# An antibody Fv against a Rhodobacterales phosphotyrosine protein phosphatase I domain-containing protein

Target, the phosphotyrosine protein phosphatase I domain-containing protein: MRVLFICSSNLIRSPTAERHFANHPGIETLSAGIGADALRPLTAELIDWADLILTMEEGYADHVRERFADALGDTPMASLDVPDKFRRDAPELIALLEQQCAGWISGTGQQVR

Starting Fv (VH and VL, each numbered sequentially): VH: QVQLVQSGAEVKKPGSSVKVSCKASGGIFSSDDISWVRQAPGQGLEWMGWINARKGKTNYAQKFQGRVIITADESSNTAYMELNSLKSEDTAVYYCAKQAKVLTLGPRATRTYFMDIWGQGTMVTVSS VL: DIVLTQTPLSLPVSLGDQASISCRSSQSLVDSNGVNHLHWYLQKPGQSPKLLIYKASTRGSGVPDRFSGSGSGTDFTLKISRVEAEDLGVYFCSQSYDRNSFTFGAGTKLELK

Co-folded model of the target and the binder:
């Protein structure tokens, strides 16, 4: 299962999620940002790659729906509601990501919803 | 270890329709595309279109636009190709194939597609 | 549509010969990351096509190393270092550079003299 994590600048939240969940069996992860200066800019190619899209905030999901509707199609997408107030790889960020992803990613790396 | 198993051979009259099924077995239905390709007797390969059931997206070759309908049922791991208004030149073996998708991340992500698993083919004969 | 021209259309060989098949594209098939969107398939008599080479030079799973692909842009070559009986059949090149119009070469029949 291919999971794309999206935040604004692709520096903290989405790279932390990408790295953490890459260790789950049956999961492949990438991350991207919607900001013009994002480390990995979101593209139609990344959306097309994904089986599941998880955004850190609902505003990012709105951006995907507005700007990438054709590439998105019926791809499952949800917001994790993870605010921009952590350091990269912080234990409290990882714990929140685990909590918010539990309805979407099982401990075995399968899509739950 | 995915296999694609197609429905059996069909004999059709001109002006009728045919619907060929393609069932994935030995795994879950991938989020990759299922392509349809035909081969007339003694001829080369001709791409007809693809579907991605998970994304709800289809793409048809211009030649078949308006005559071909490609559908999928994700719950049954089955894709379908329907070709309408059959003519004798539609006599061919019809293949389904799983389209692998490979991403290259460079400065801008790019992707390529190739057909890594093919069904056994379905002979459709159109005769008057 | 992108036209692929294969030469020769018929290639008579003896077992143990080296064989070389050419595929020329009407347009460049290389993307901005240097990836060539050209693939090779083998159709053995009475069988469906099978993937042989993808991205111009990468062997598919289980493909013997006597098969090699090369080339870039518009000119591509498939080589068989020592032809075996199981290699007989029709070889097709294919492009996926245009995802709206996948096309195939006319095929090269590898057959015994």
């Amino acid at each position: 299962m291919r999971v794309l994590f999206i935040c604004s600048s692709n520096l903290i939240r989405s790279p932390t999620a990408e790295r953490h969940f890459a260790n789950h069996p049956g999961i492949e992860t990438l991350s991207a940002g919607i900001g013009a200066d994002a480390l990995r800019p979101l593209t139609a190619e990344l959306i097309d790659w994904a089986d599941l899209i998880l955004t850190m905030e609902e505003g990012y999901a709105d951006h995907v729906r507005e700007r990438f509707a054709d590439a998105l199609g019926d791809t499952p997408m949800a917001s994790l509601d993870v605010p921009d107030k952590f350091r990269r790889d912080a234990p409290e960020l990882i714990a929140l990501l685990e909590q918010q992803c539990a309805g979407w990613i099982s401990g075995t790396g399968q899509q739950v919803r | 270890q995915v296999q694609l198993v197609q429905s059996g051979a069909e004999v059709k009259k001109p002006g009728s329709s045919v619907k060929v099924s393609c069932k994935a077995s030995g795994g879950i239905f991938s989020s990759d595309d299922i392509s349809w390709v035909r081969q007339a007797p003694g001829q080369g390969l001709e791409w007809m279109g693809w579907i991605n059931a998970r994304k709800g997206k289809t793409n048809y070759a211009q030649k078949f636009q308006g005559r071909v309908i490609i559908t999928a049922d994700e719950s049954s791991n089955t894709a379908y190709m329907e070709l309408n208004s059959l003519k004798s030149e539609d006599t061919a073996v019809y293949y389904c194939a799983k389209q692998a998708k490979v991403l290259t991340l460079g400065p801008r992500a790019t992707r390529t597609y190739f057909m890594d698993i093919w069904g056994q083919g379905t002979m459709v004969t159109v005769s008057s | 549509d992108i036209v692929l021209t294969q030469t020769p259309l018929s290639l008579p060989v003896s077992l143990g010969d080296q064989a070389s098949i050419s595929c020329r594209s009407s347009q460049s098939l290389v993307d901005s990351n240097g990836v060539n969107h050209l693939h090779w398939y083998l159709q053995k008599p009475g069988q469906s096509p099978k993937l042989l080479i993808y991205k111009a030079s990468t062997r598919g799973s289980g493909v013997p190393d006597r098969f090699s692909g090369s080339g870039s842009g518009t000119d591509f070559t498939l080589k068989i270092s020592r032809v075996e009986a199981e290699d007989l059949g029709v070889y097709f090149c294919s492009q996926s550079y245009d995802r709206n119009s996948f096309t195939f070469g006319a095929g090269t029949k590898l057959e015994l003299k």

All structures and effects described here come from a structure prediction model rather than from experiment, and real binding may differ.

## Across the VH loops

Round 1 combines VH S31T, L105K and T110V, and the variant underperforms in silico. The model cannot place it reliably on the target, so its new contacts are unknown. In the starting design, VH S31 in CDR-H1 only grazes target R2 and D51, and VH T110 in CDR-H3 only grazes target E45, whereas VH L105 packs against target L30. Putting a charge on that hydrophobic contact is a plausible cause, although the three mutations cannot be separated.

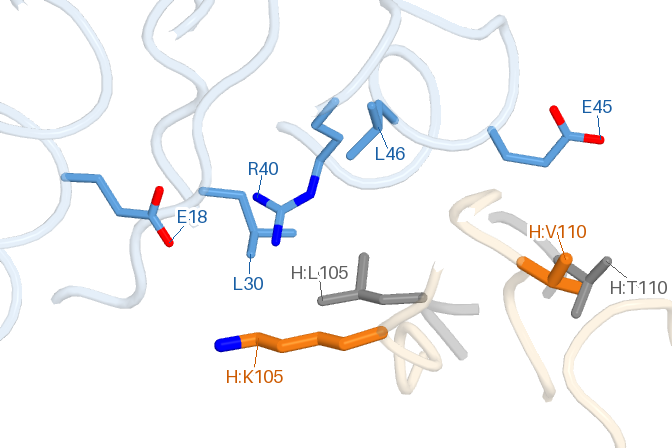
VH L105K and T110V near target L30, R40, E45 and L46, with old side chains in gray, new ones in orange and target residues in blue. Throughout, dashed lines are the polar contacts of just the one model drawn; some don't hold up in repeat predictions, and the text doesn't count them.

In round 2, VH K55I, T110D and Y113L together are disfavored by the calculation, again without a dependable pose. VH K55, in CDR-H2, hydrogen bonds to the backbone of target I47, D48 and A50 at the end of a helix, and VH Y113, in CDR-H3, hydrogen bonds to target D48. Isoleucine and leucine side chains can form no such bonds, while aspartate at VH 110 would bring negative charge near target E45. Any of these changes could contribute.

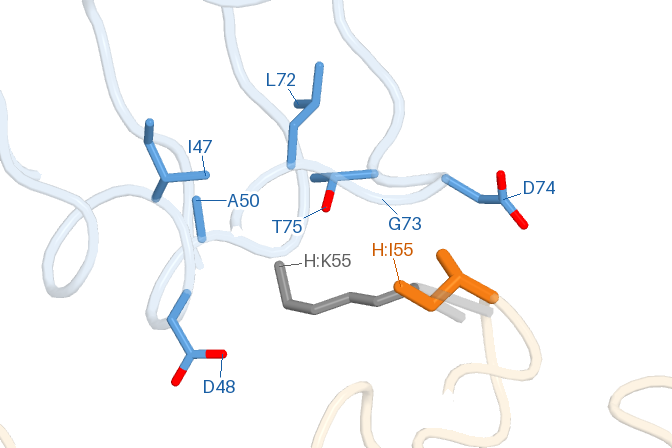
VH K55I, laid onto the starting pose, near target I47, D48, A50, D74 and T75.

Round 3 introduces VH K55Y, A109Y and R111K, giving what is expected to be a weaker binder. Its position on the target is uncertain. Besides removing the lysine at VH 55, it places a large ring where the small VH A109 packs against target L46. It also shortens VH R111, which lies along target E45 and D48 and forms a salt bridge with the latter.

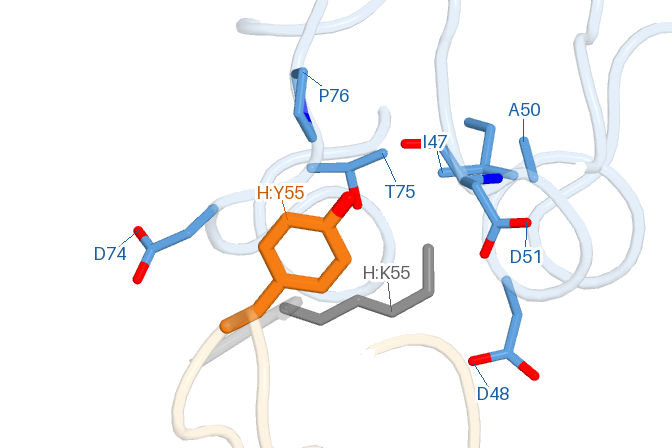
VH K55Y, superimposed on the starting pose, with target I47, D48, A50, D51 and D74 to P76.

The round 4 combination of VH I34L, K57R and K101E is predicted to be deleterious, and no reliable complex emerges. VH I34 has no steady contact with the target, but VH K57 and K101 both form salt bridges with target D48. Arginine preserves the charge at VH 57, while glutamate reverses it at VH 101. Repulsion from target D48 is therefore the likeliest explanation, though this round does not isolate it.

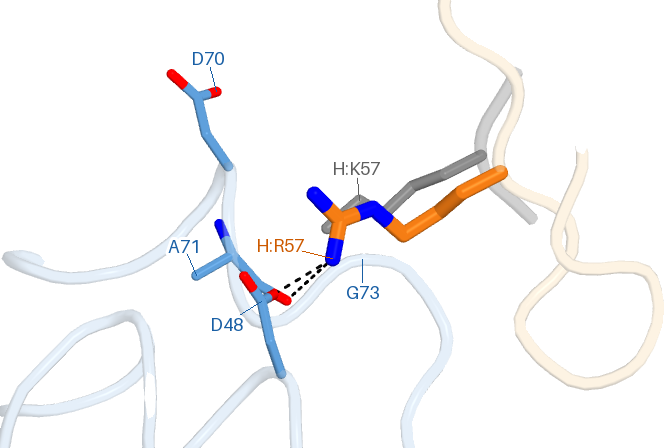
VH K57R beside target D48, D70, A71 and G73.

## CDR-H2 and CDR-H3 around the target helix

Round 5 tests VH K55Y alone, and it underperforms the current lead, still the starting design, in silico. This mutation is enough to cost the model its confidence in the pose. In addition to its bonds at the helix end, VH K55 packs on target D48, hydrogen bonds to target T75 and pairs backbone to backbone with target D74. The end of a helix exposes carbonyl oxygens that suit a flexible, positively charged donor. Tyrosine probably cannot serve them in the same way, and neither could the isoleucine of round 2.

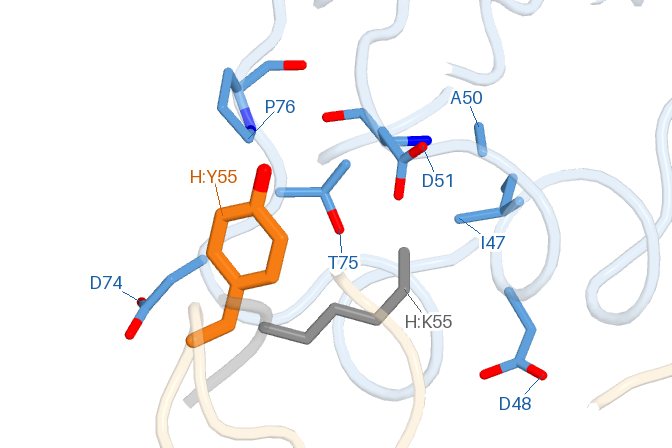
VH K55Y, overlaid on the starting pose, among target I47, D48, A50, D51, D74 and T75.

The calculation disfavors VH L105G in round 6 and offers no trustworthy pose for it. Glycine has no side chain to pack against target L30, which sits on a strand, and it may also loosen CDR-H3. Together with the lysine of round 1, this suggests that the position needs hydrophobic bulk.

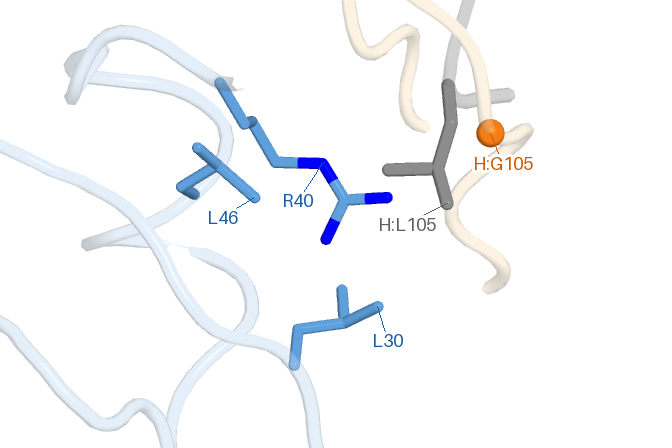
VH L105G near target L30, R40 and L46.

VH L103I, in round 7, is predicted to be neutral. The leucine packs on target E45 and W49, while the isoleucine keeps W49 and exchanges E45 for target L30 and L46. Elsewhere, VH S31 gains a backbone hydrogen bond with target R2 and packs on target D51, but VH K101 loses its packing on target D48. These changes appear to balance, and the mutation is not carried forward.

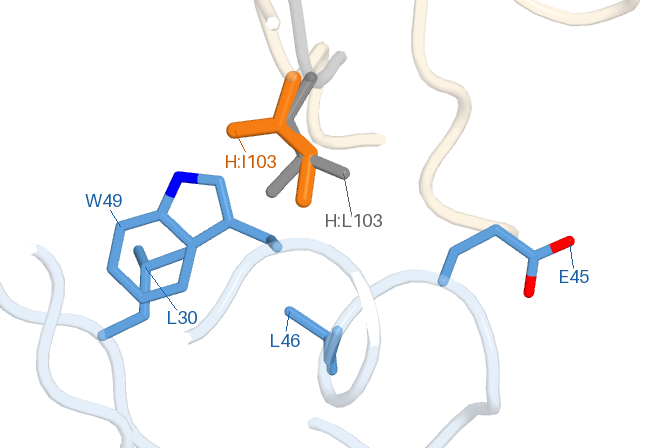
VH L103I among target L30, E45, L46 and W49.

With VH R54E, round 8 yields an Fv expected to be a weaker binder, and one the model cannot position with confidence. The original arginine, in CDR-H2, packs on target D51 and hydrogen bonds both to its backbone and to target Q111. Glutamate would put a carboxylate beside that of D51, so charge repulsion is a reasonable inference.

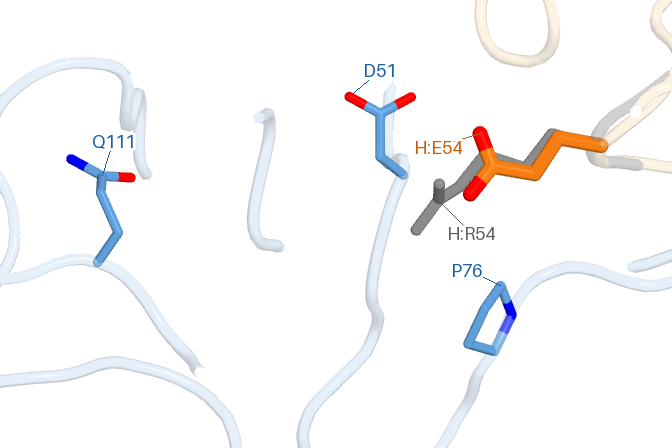
VH R54E near target D51, P76 and Q111.

Round 9 makes VH L103K, which is predicted to be deleterious. No dependable pose remains in place of the leucine's packing on target E45 and W49. Although E45 might seem a good partner for lysine, the tolerance of isoleucine and the loss with lysine suggest that covering the nonpolar surface around W49 matters more.

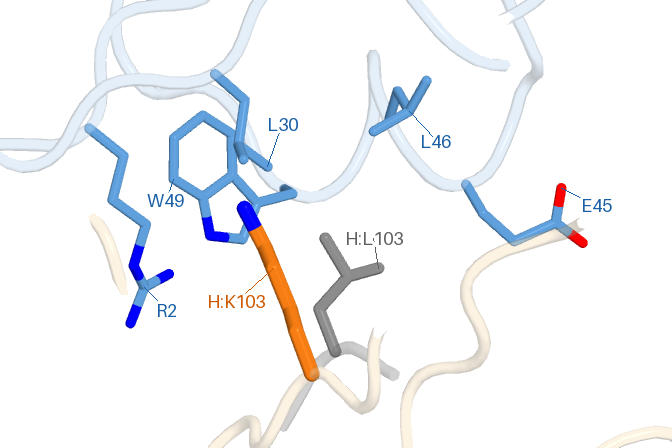
VH L103K, laid onto the starting pose, with target R2, L30, E45, L46 and W49.

In round 10, VH K101I underperforms in silico, and its placement is unresolved. The lysine sits near the like charge of target R2, which isoleucine would relieve. However, it also packs on target D48, forms a salt bridge with it and hydrogen bonds to its backbone. These interactions apparently outweigh the repulsion, consistent with the glutamate variant of round 4.

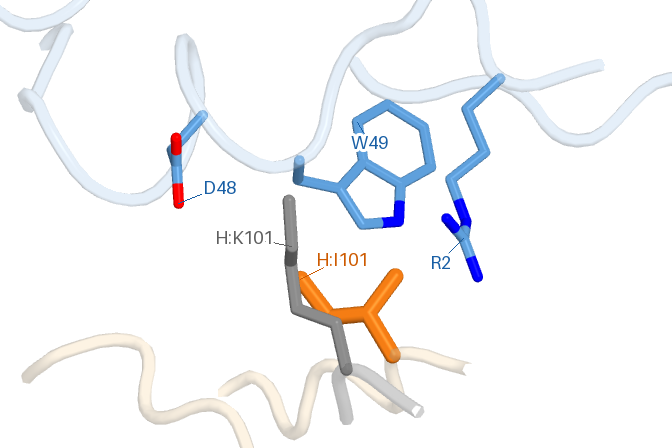
VH K101I near target R2, D48 and W49.

## The edge near target D51

VH S31G leaves the prediction essentially unchanged in round 11. Serine makes only glancing contact with target R2 and D51, and glycine still brushes D51. The side chain seems to contribute little, and the starting design remains the current lead.

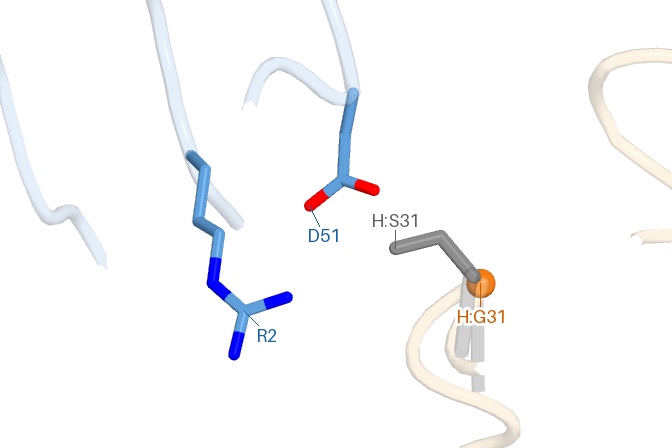
VH S31G beside target R2 and D51.

Round 12 introduces VH R54Y, which outperforms the current lead in silico and is carried forward. Tyrosine retains the packing on target D51 and the hydrogen bond to its backbone. It gives up the bond to target Q111 but adds packing on target P76. Elsewhere, VH S31 gains a hydrogen bond to target R2 and VH L105 reaches target R40, while VH Y113 loses its bond to target D48.

Aromatic rings pack well against proline, which may account for the gain. Across arginine, glutamate and tyrosine, the site appears to reward a large side chain able to donate a hydrogen bond, with no need for positive charge.

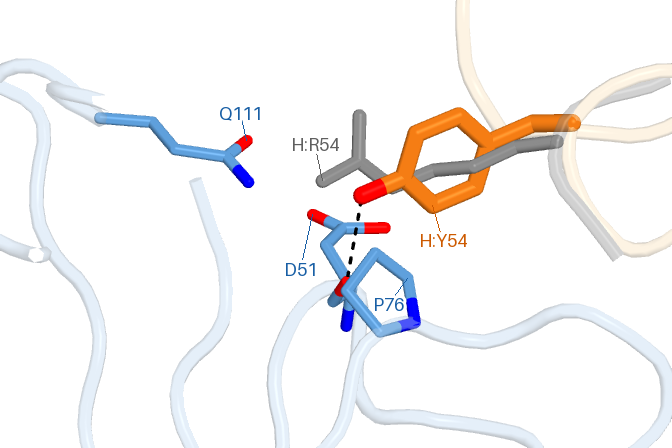
VH R54Y with target D51, P76 and Q111.

## Target D48 and its surroundings

In round 13, VH R111M is predicted to be strongly beneficial, and it joins VH R54Y in the current lead. Methionine gives up the arginine's salt bridge with target D48, keeps its packing on target E45 and D48, and extends to target W49. VH Y113 recovers its hydrogen bond to D48, while the bond from VH S31 to target R2 and a salt bridge from VH R108 to target E45 are lost.

A large gain despite lost salt bridges suggests that this position is better used for nonpolar packing along the helix. Target D48 already pairs with VH K57 and K101, so the arginine may have added little for the cost of shedding its water.

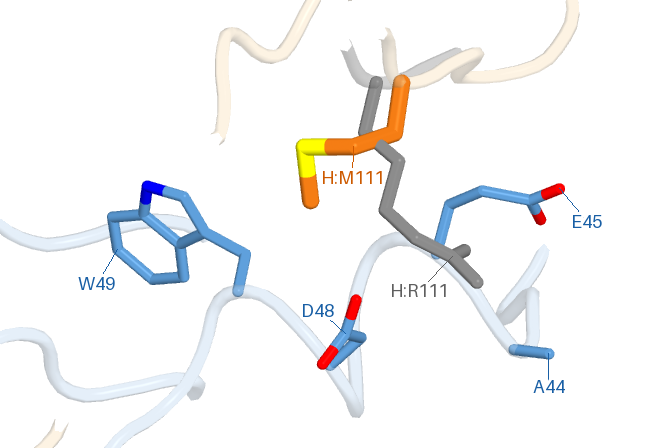
VH R111M against target A44, E45, D48 and W49.

Round 14 brings together VH G56R, K57R and Y113R, a combination that is favored by the calculation and retained. Where glycine hardly reached target D74, VH R56 packs on it and forms a salt bridge. VH R57 keeps the salt bridge with target D48 and the packing on target A71 and G73, while its hydrogen bond moves from the backbone of A71 to that of target D70. VH R113 replaces the tyrosine's hydrogen bond to D48 with a salt bridge.

Against these gains, VH K55 loses its bond to target T75, and VH D33 comes close to the like charge of D48. Better charge complementarity probably explains the result, but no single mutation can be credited. VH K57R also appears in the disfavored variant of round 4, so its own effect remains unknown.

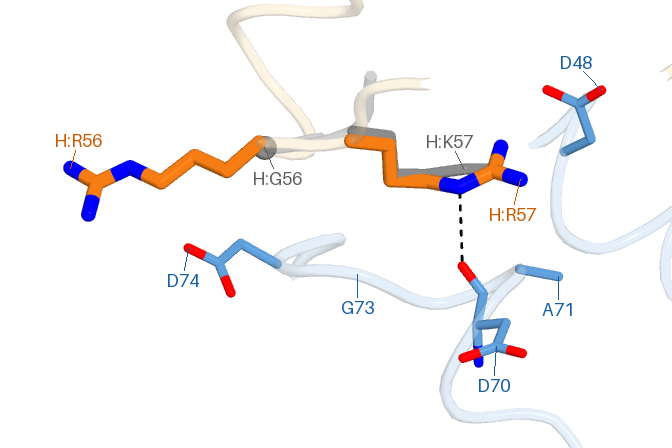
VH K57R and G56R near target D48, D70, A71, G73 and D74.

## The interface as a whole

The best design carries VH R54Y, G56R, K57R, R111M and Y113R, with VL unchanged. Its interface is modelled with confidence, and it is expected to be a much stronger binder than the starting Fv.

Final Fv: VH: QVQLVQSGAEVKKPGSSVKVSCKASGGIFSSDDISWVRQAPGQGLEWMGWINAYKRRTNYAQKFQGRVIITADESSNTAYMELNSLKSEDTAVYYCAKQAKVLTLGPRATMTRFMDIWGQGTMVTVSS VL: DIVLTQTPLSLPVSLGDQASISCRSSQSLVDSNGVNHLHWYLQKPGQSPKLLIYKASTRGSGVPDRFSGSGSGTDFTLKISRVEAEDLGVYFCSQSYDRNSFTFGAGTKLELK

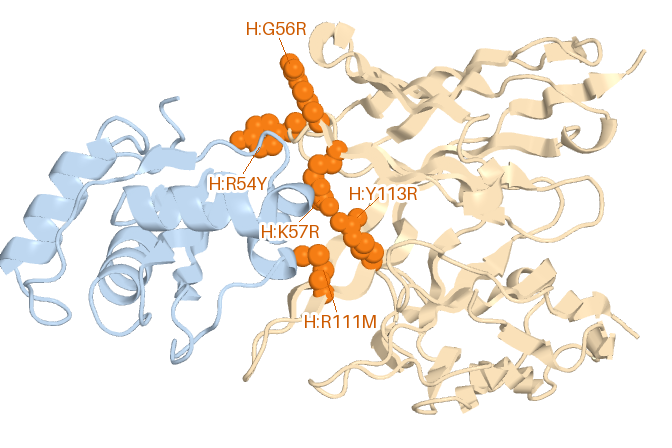
The whole final complex, with the target in pale blue, the Fv in pale orange and side chains that differ from the start as orange spheres.

The predictions favor a binder that grips the target helix from A44 to W49 and the neighbouring loops through CDR-H2 and CDR-H3. Target D48 is the polar centre, met by basic side chains at VH 57, 101 and 113, while lysine at VH 55 bonds to the backbone at the helix end. The two lysines, VH K55 and K101, each have support from a single mutation, whereas the arginines at VH 56 (facing target D74), 57 and 113 are supported only as a group.

Beside this charged cluster, the predictions favor hydrophobic packing: methionine at VH 111 and leucine or isoleucine at VH 103 against target W49, and leucine at VH 105 against target L30. At VH 54 they prefer tyrosine, which spans target D51 and P76, while VH 31 accepts serine or glycine. They disfavor an acid facing target D51, tyrosine at VH 55, loss of the positive charge at VH 101, lysine at VH 103 and removal of the side chain at VH 105. Even on this acidic surface, a position within reach of W49 appears better served by a nonpolar side chain than by another positive charge.